# Shaping a minibinder for molybdopterin-guanine dinucleotide biosynthesis protein B

Our target is molybdopterin-guanine dinucleotide biosynthesis protein B from a Myxococcales bacterium, possibly a single domain of it. Its site consists largely of beta strands, bordered by loops and helices. The 71-residue binder meets it with strands and helices of its own.

Target sequence: MRLLGVVGESDSGKTTLIEGLVGRLVARGRVVHAVKRTHHDVDVDRPGKDSWRHRKAGASVVALVTPTRVCVVHELGEQPQPTLIEVCRSLGPCDVVLVEGWRDGDHPRLEVAEGQVTPRVGRDGGPWSRDDLDAIADFVDAWVEDDRESQGACGA

Starting binder: MRIQLILRDGRGRALYVEFGSLEELAEYVRSVRDPEDREIMEMMVAVVREMIERGARNIRAEVYLPDLSNQ

Co-folded model of the target and the binder:
Amino acid sequence: MRLLGVVGESDSGKTTLIEGLVGRLVARGRVVHAVKRTHHDVDVDRPGKDSWRHRKAGASVVALVTPTRVCVVHELGEQPQPTLIEVCRSLGPCDVVLVEGWRDGDHPRLEVAEGQVTPRVGRDGGPWSRDDLDAIADFVDAWVEDDRESQGACGA
Amino acid sequence: MRIQLILRDGRGRALYVEFGSLEELAEYVRSVRDPEDREIMEMMVAVVREMIERGARNIRAEVYLPDLSNQ
Repeated sequence: MRLLGVVGESDSGKTTLIEGLVGRLVARGRVVHAVKRTHHDVDVDRPGKDSWRHRKAGASVVALVTPTRVCVVHELGEQPQPTLIEVCRSLGPCDVVLVEGWRDGDHPRLEVAEGQVTPRVGRDGGPWSRDDLDAIADFVDAWVEDDRESQGACGA
Repeated sequence: MRIQLILRDGRGRALYVEFGSLEELAEYVRSVRDPEDREIMEMMVAVVREMIERGARNIRAEVYLPDLSNQ
């Protein structure tokens, strides 16, 4: 599994780029997950604070079931928030996870700026127009294949 | 406030989206194109609203859909 960030300013087209890449990578037979966070600020209650102890306690689980769809909602209480890596691993086996945002990490990434996409992944490529989804997908697919080679090919 | 939304399909694909507010979640759900996907997800929004009204600050919703590629 490889983690690939997609970072850029608001309205730079990150979401559209990810949607286009997912479609193209899936069409090439890759198993692809995506991860998105819509804000940076998280209200984190620390264990042991008085305000935390006065909140209504109690996990609840609600299931919504139709003939073709299921939704399960959990209230998690004081459970620790997962790290990005924990989130990605929890999604199950895949070839690549595309992560929208998460600027603070040092993981490999595509940078989207001024209508262009520039890879920061340790493999030469780009920049490409943001609209050149086929070229970007070719690059990502080759980068994913390099990971399979590096994980087991040489044994060193 | 943290709301984790995980969409899964029958092909082993997953989409994780994290929101900082109910309003962000509701806006995302209104943009869902498939009407059956949107319907169950709007029911989920109503459940999340009730949990928040009771004081929930940390919520995870998992939605199993037939196909994510139609999103």

Every structure and binding outcome here is computed, not measured. Each candidate is built from the best design so far, the working design, and compared with it. Mutations always refer to the binder.

## 1. R8W/A56Q/V63I

Problem: How is predicted binding affected by R8W/A56Q/V63I?

Solution: Negatively. The binder's R8 hydrogen-bonds to the backbone of target S90 and L91, whereas tryptophan only rests against L91. Binder positions 56 and 63 keep their partners, target E75 and C71. The lost bonds may matter, but three simultaneous mutations prevent assigning blame.

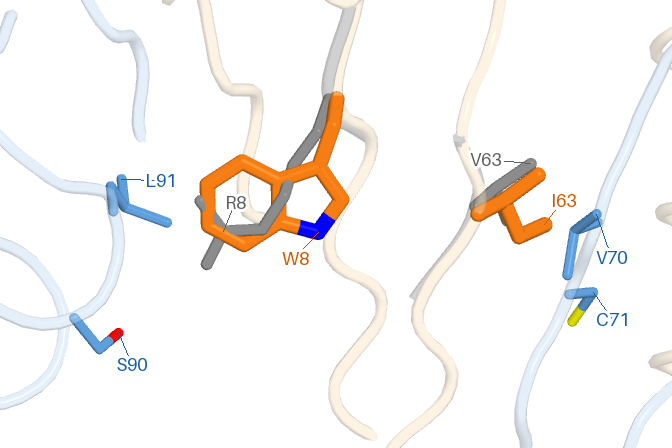
R8W and V63I beside target V70, C71, S90 and L91, with old side chains gray, new ones orange and target residues blue. Dashes in these pictures mark polar contacts in a single prediction; the description keeps to bonds found in a majority of the models.

## 2. E24D/R57E

Problem: What is the expected binding outcome of E24D/R57E?

Solution: Probably unchanged binding. Shortening the acid on the binder's first helix trades a hydrogen bond with target T38 for contact with target H39. The binder's R57 only grazes target D43 and D45, so it has little to lose. We keep the starting design.

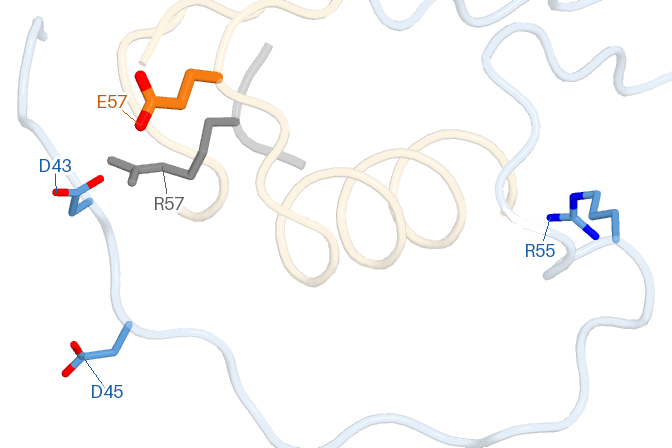
R57E with target D43, D45 and R55.

## 3. R2K/E62Y

Problem: Can the R2K/E62Y variant out-bind the working design?

Solution: No, it is predicted to fall short. Lysine on the binder's first strand stays against target Q81 but loses arginine's hydrogen bond to it. Tyrosine on the third strand keeps the backbone pairing with target V72 and adds contact with target H74. Either mutation could be responsible.

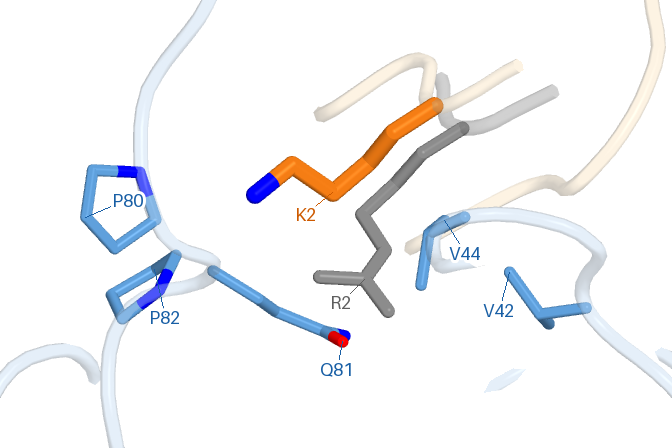
R2K with target V42, P80, Q81 and P82.

## 4. G20E/A26E/R60Q

Problem: So if I introduce G20E/A26E/R60Q, does predicted binding go down?

Solution: Yes, it drops. The binder's new E20 hydrogen-bonds to target H39, and position 26 stays clear of the target. Like the arginine before it, binder Q60 pairs with the backbone of target H74 and touches target L76. These contacts do not explain the decline.

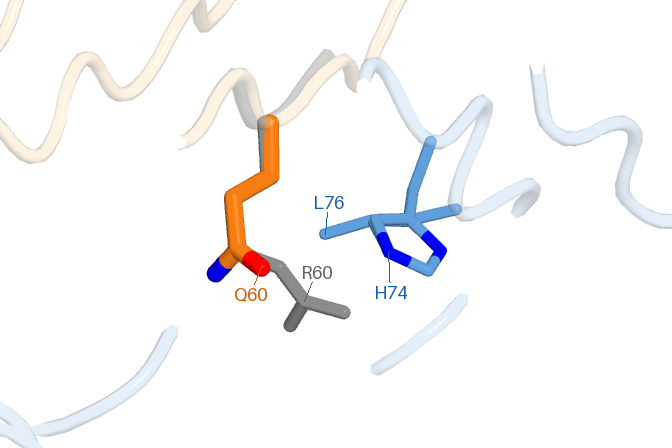
R60Q with target H74 and L76.

## 5. R2Q/E24A/M51L

Problem: How is predicted binding affected by R2Q/E24A/M51L?

Solution: It isn't, really. Binder positions 2 and 24 lose their hydrogen bonds to target Q81 and T38. On the second helix, methionine lies against target V62, V73 and E75, while leucine just brushes the last two. None of these contacts seems essential, but the working design stays.

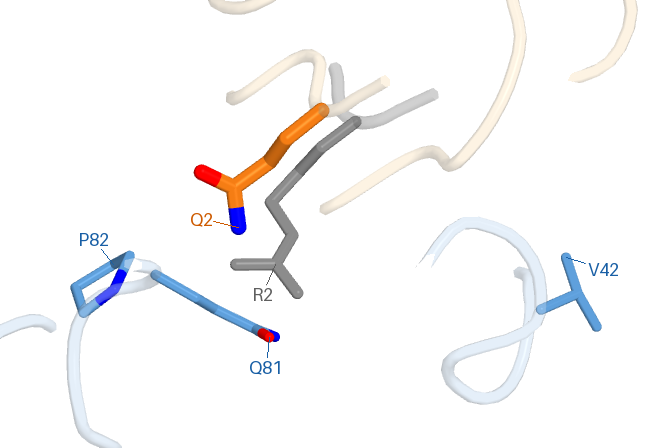
R2Q with target V42, Q81 and P82.

## 6. G12Y/R60Q

Problem: What is the expected binding outcome of G12Y/R60Q?

Solution: Probably diminished binding. The binder's Y12 gains a backbone bond with target V32, and Q60 again keeps its partners. However, binder V17 and E18 lose side-chain contact with target K36 and R37. Replacing a flexible loop glycine may disturb the following strand, though R60Q could also contribute.

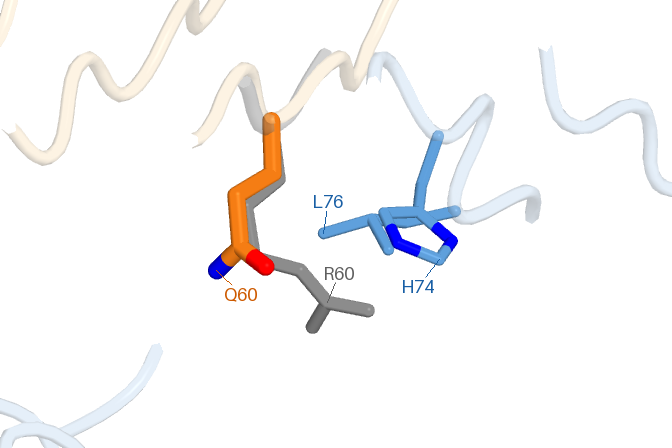
R60Q beside target H74 and L76.

## 7. R13N/Y64W

Problem: Can the R13N/Y64W variant out-bind the working design?

Solution: Yes, it is predicted to. Where binder R13 only skims the target, asparagine hydrogen-bonds to the backbone of target V32, and neighbouring binder A14 now pairs with V32 too. On the third strand, tryptophan's larger ring covers target V72 as well as V70. Longer strand pairing and more buried greasy surface could both help. This becomes the working design.

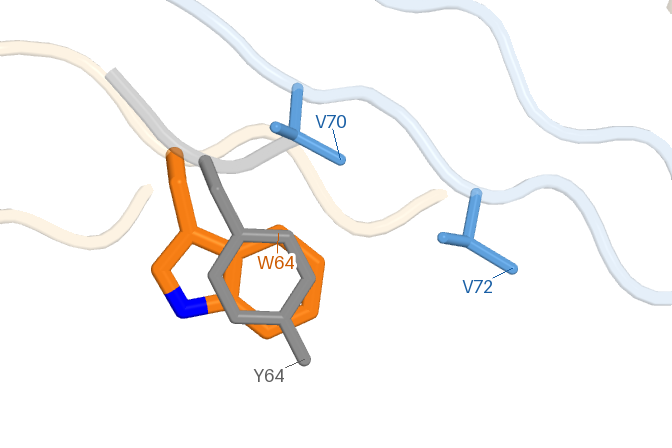
Y64W with target V70 and V72.

## 8. F19A/R57K

Problem: So if I introduce F19A/R57K, does predicted binding go down?

Solution: Yes, it drops. Binder position 19 only grazes target T38 before and after, and position 57 has no lasting target contact. The direct contacts offer no explanation, but removing a large hydrophobic side chain might loosen the binder's own core.

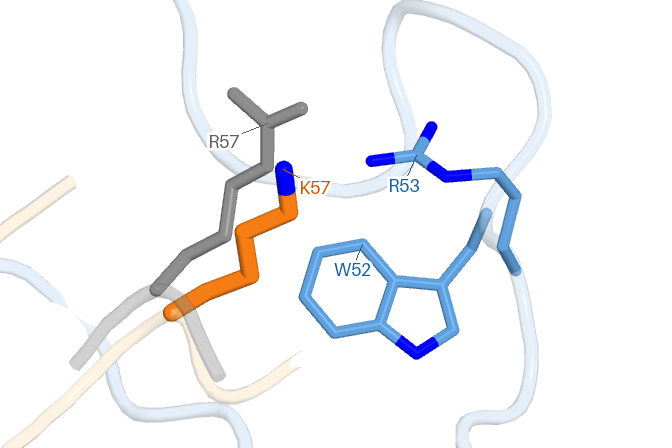
R57K with target W52 and R53.

## 9. E36Y/R60N

Problem: How is predicted binding affected by E36Y/R60N?

Solution: Negatively. The binder's E36, on its second helix, forms a salt bridge with target R69. Tyrosine still touches that arginine but offers no opposing charge. Binder N60 retains target H74 and L76 as partners. The missing salt bridge is a plausible cause, though it is not tested alone.

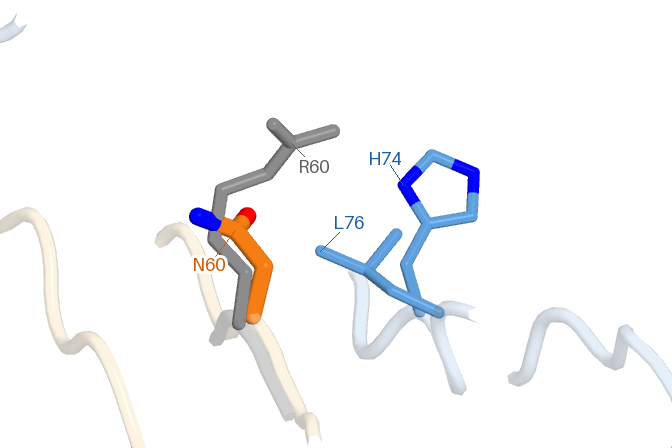
R60N with target H74 and L76.

## 10. E62F

Problem: What is the expected binding outcome of E62F?

Solution: Probably diminished binding. Phenylalanine preserves the backbone pairing with target V72 and leans against target H74, as tyrosine does in candidate 3. This mutation stands alone, so we can infer that an aromatic ring suits the position poorly, although the contacts do not show why.

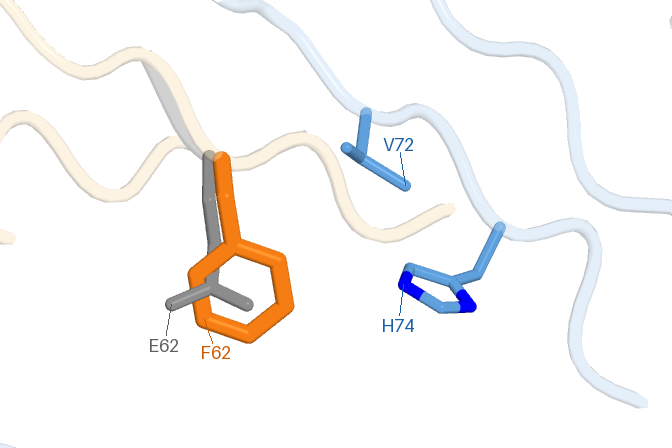
E62F with target V72 and H74.

## 11. E36Q/M43W/A61R

Problem: Can the E36Q/M43W/A61R variant out-bind the working design?

Solution: No, it is predicted to fall far short. No reliable complex emerges, so we can only reason from the old contacts. Binder E36 loses the charge that pairs with target R69, M43 beside target L64 becomes bulkier, and A61 beside target V73 becomes charged. Burying that charge could be costly, but any of the three may contribute.

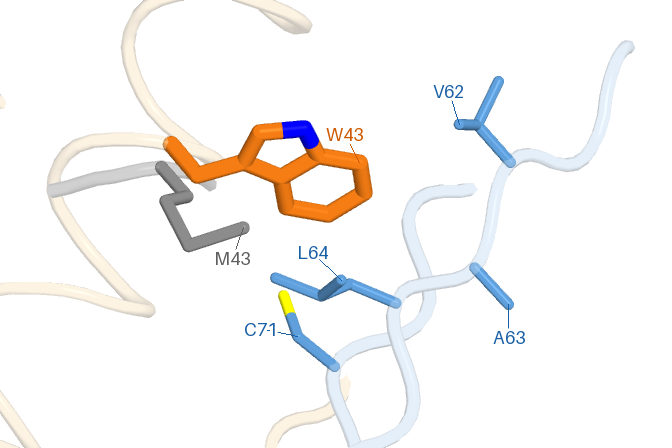
M43W with target V62, A63, L64 and C71.

## 12. N13R/M51K/R60Q

Problem: So if I introduce N13R/M51K/R60Q, does predicted binding go down?

Solution: Yes, it drops sharply. Restoring binder R13 replaces the hydrogen bond to target V32 with contact to target V26. Binder K51 leaves target V62, gaining hydrogen bonds to target S60 and a salt bridge with target E75. Binder Q60 adds a hydrogen bond to target H74. New polar bonds may not repay the cost of stripping water from a lysine beside hydrophobic residues, though no mutation is isolated.

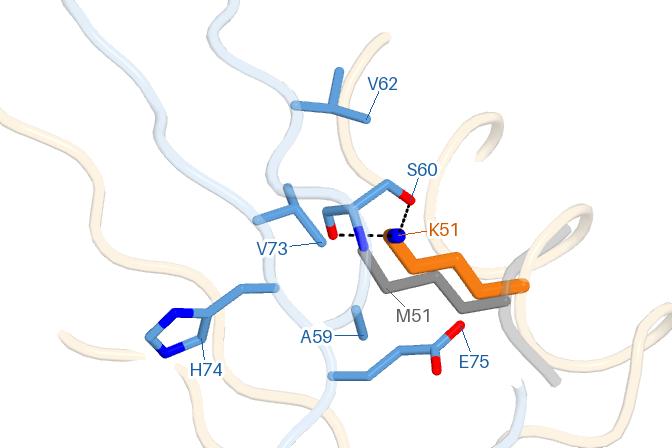
M51K with target S60, V62, V73 and E75.

## 13. R8K/Y16F/I59T

Problem: How is predicted binding affected by R8K/Y16F/I59T?

Solution: Negatively. Binder K8 fails to keep arginine's hydrogen bond to the backbone of target L91. Binder F16 preserves tyrosine's contacts with target V35, V87 and L91, and position 59 remains marginal. As in candidate 1, losing arginine's grip is a reasonable suspect, although threonine could also weaken the binder's fold.

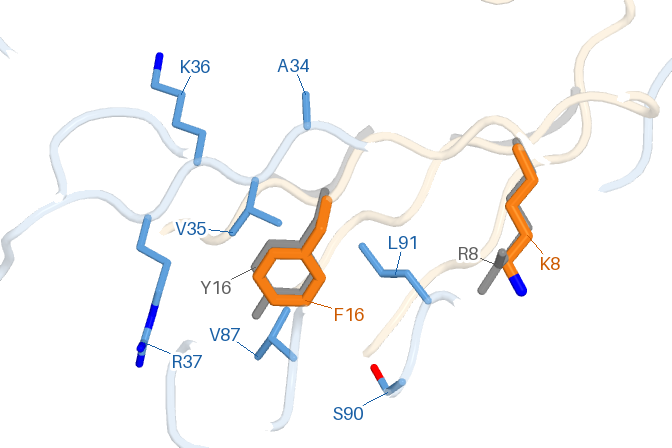
Y16F and R8K with target V35, V87, S90 and L91.

## 14. L15I/F19M/I40F

Problem: What is the expected binding outcome of L15I/F19M/I40F?

Solution: Probably improved binding. On the binder's second helix, F40 meets the same target residues as isoleucine: L64, T66, R69, V70 and C71. Its broad ring may fill that patch better. Binder I15 draws back from target A34 and K36, and M19, still sizeable and hydrophobic, only grazes target T38. Binder E18 also gains a hydrogen bond to target Q81. We cannot divide the credit, and all three mutations enter the working design.

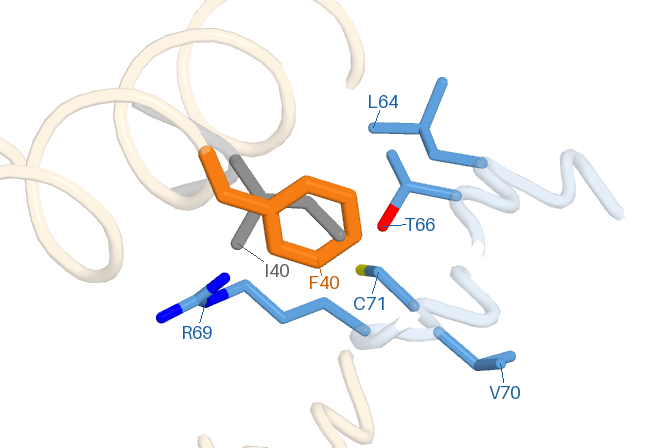
I40F with target L64, T66, R69, V70 and C71.

## 15. R60T

Problem: Can the R60T variant out-bind the working design?

Solution: No, the prediction is a tie, so the binder keeps R60. Threonine maintains the backbone pairing with target H74 and the contact with target L76. Arginine therefore seems dispensable. Candidates with glutamine or asparagine here may suffer from their other mutations, or lack threonine's preference for strands.

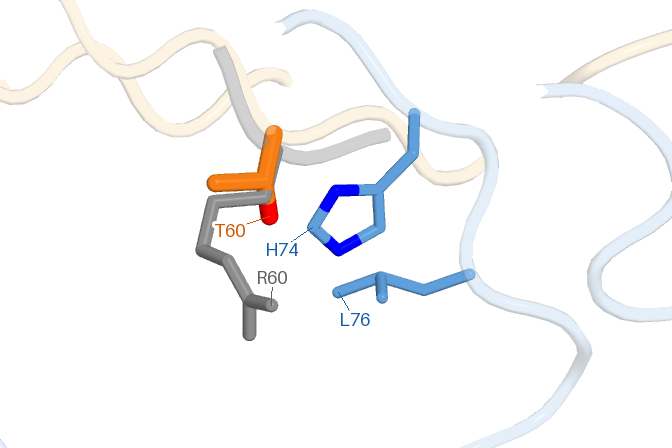
R60T with target H74 and L76.

## 16. S69P

Problem: So if I introduce S69P, does predicted binding go down?

Solution: No, it goes up. Neither serine nor proline in the binder's tail makes lasting target contact, but binder Q71 now reaches target G23, while binder A14 loses touch with target L91. Proline restricts the backbone and may steer the tail toward the target. S69P joins the working design.

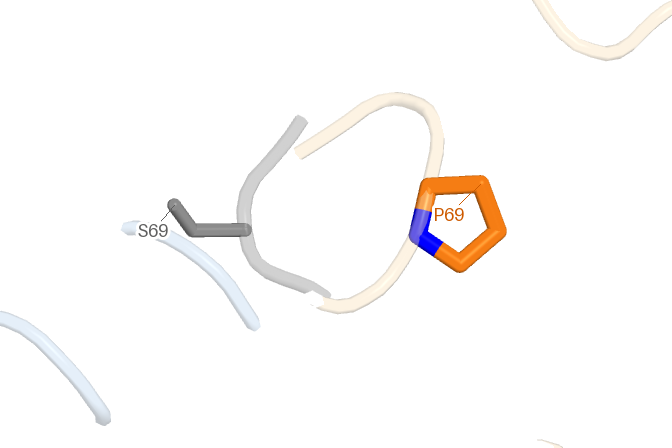
S69P, with the old binder laid onto the new pose and no target residue close enough to draw.

## 17. N58Q/E62G

Problem: How is predicted binding affected by N58Q/E62G?

Solution: It isn't, really. Binder Q58 keeps its backbone pairing with target L76 and its hydrogen bond to target Q79, but loses the one to target G77. Binder G62 still pairs with target V72 without any side chain. That suggests the aromatics at 62 suffer from their bulk rather than from losing the acid. Neither mutation is kept.

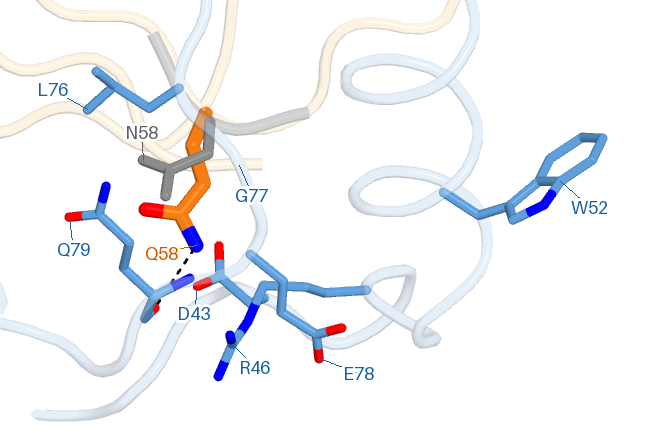
N58Q with target L76, G77, E78 and Q79.

## 18. A61Y

Problem: What is the expected binding outcome of A61Y?

Solution: Probably unchanged binding. Tyrosine touches target C71 as well as alanine's partner, V73. Binder M44 gains target V62 and A63, but binder V47 loses target L64 and V73. The ring seems to redistribute packing without improving it, and the binder keeps A61.

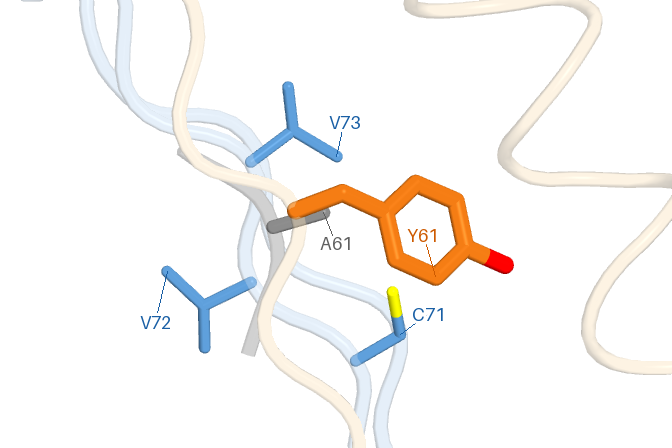
A61Y with target C71, V72 and V73.

## 19. R2L

Problem: Can the R2L variant out-bind the working design?

Solution: No, a tie is predicted. Leucine gives up a salt bridge with target D41 and a hydrogen bond to the backbone of target Q79, settling against target V42 and Q81. Together with R2Q, this suggests a tolerant position. The binder keeps R2.

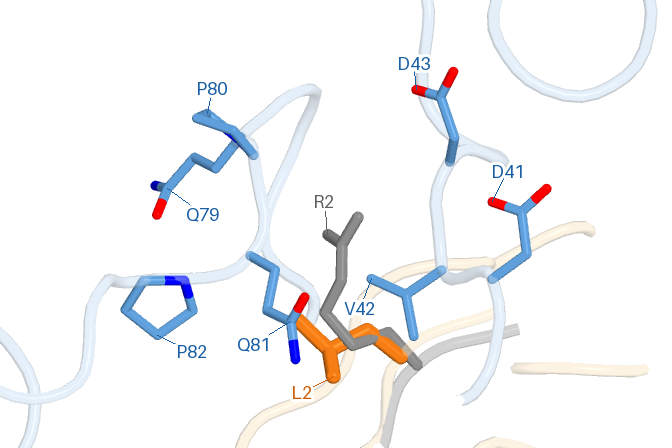
R2L with target D41, V42, Q79 and Q81.

## What this target wants

The best design is candidate 16, carrying R13N/L15I/F19M/I40F/Y64W/S69P, and its predicted binding is far better than the starting binder's.

Final binder: MRIQLILRDGRGNAIYVEMGSLEELAEYVRSVRDPEDREFMEMMVAVVREMIERGARNIRAEVWLPDLPNQ

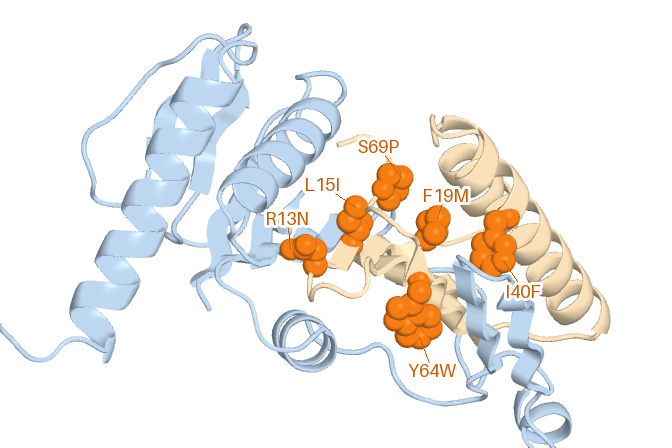
The final complex, with the target pale blue, the binder pale orange and side chains that differ from the start as orange spheres.

The predictions favor two stretches of backbone pairing: binder 14–18 along target V32–T38, and binder 58–64 along target V70–L76. They also favor a hydrophobic helix face, with binder F40, M44, V47 and M51 covering target V62, L64, C71 and V73. At the margins, the best design has binder acids E36 and D37 against target R69, and binder R8 bonded to the backbone of target L91, which the binder's aromatic Y16 also touches.

Binder N13, F40 and W64 arrive in groups that improve predicted binding, while P69 helps on its own. Binder positions 2 and 60 accept some substitutions, and 24 appears tolerant too.

The clearest thing to avoid is an aromatic ring at binder position 62. With less certainty, the predictions disfavor positive charge at binder 51 or 61, alanine at 19, and the loss of R8 or E36. Extra contacts alone do not promise better predicted binding.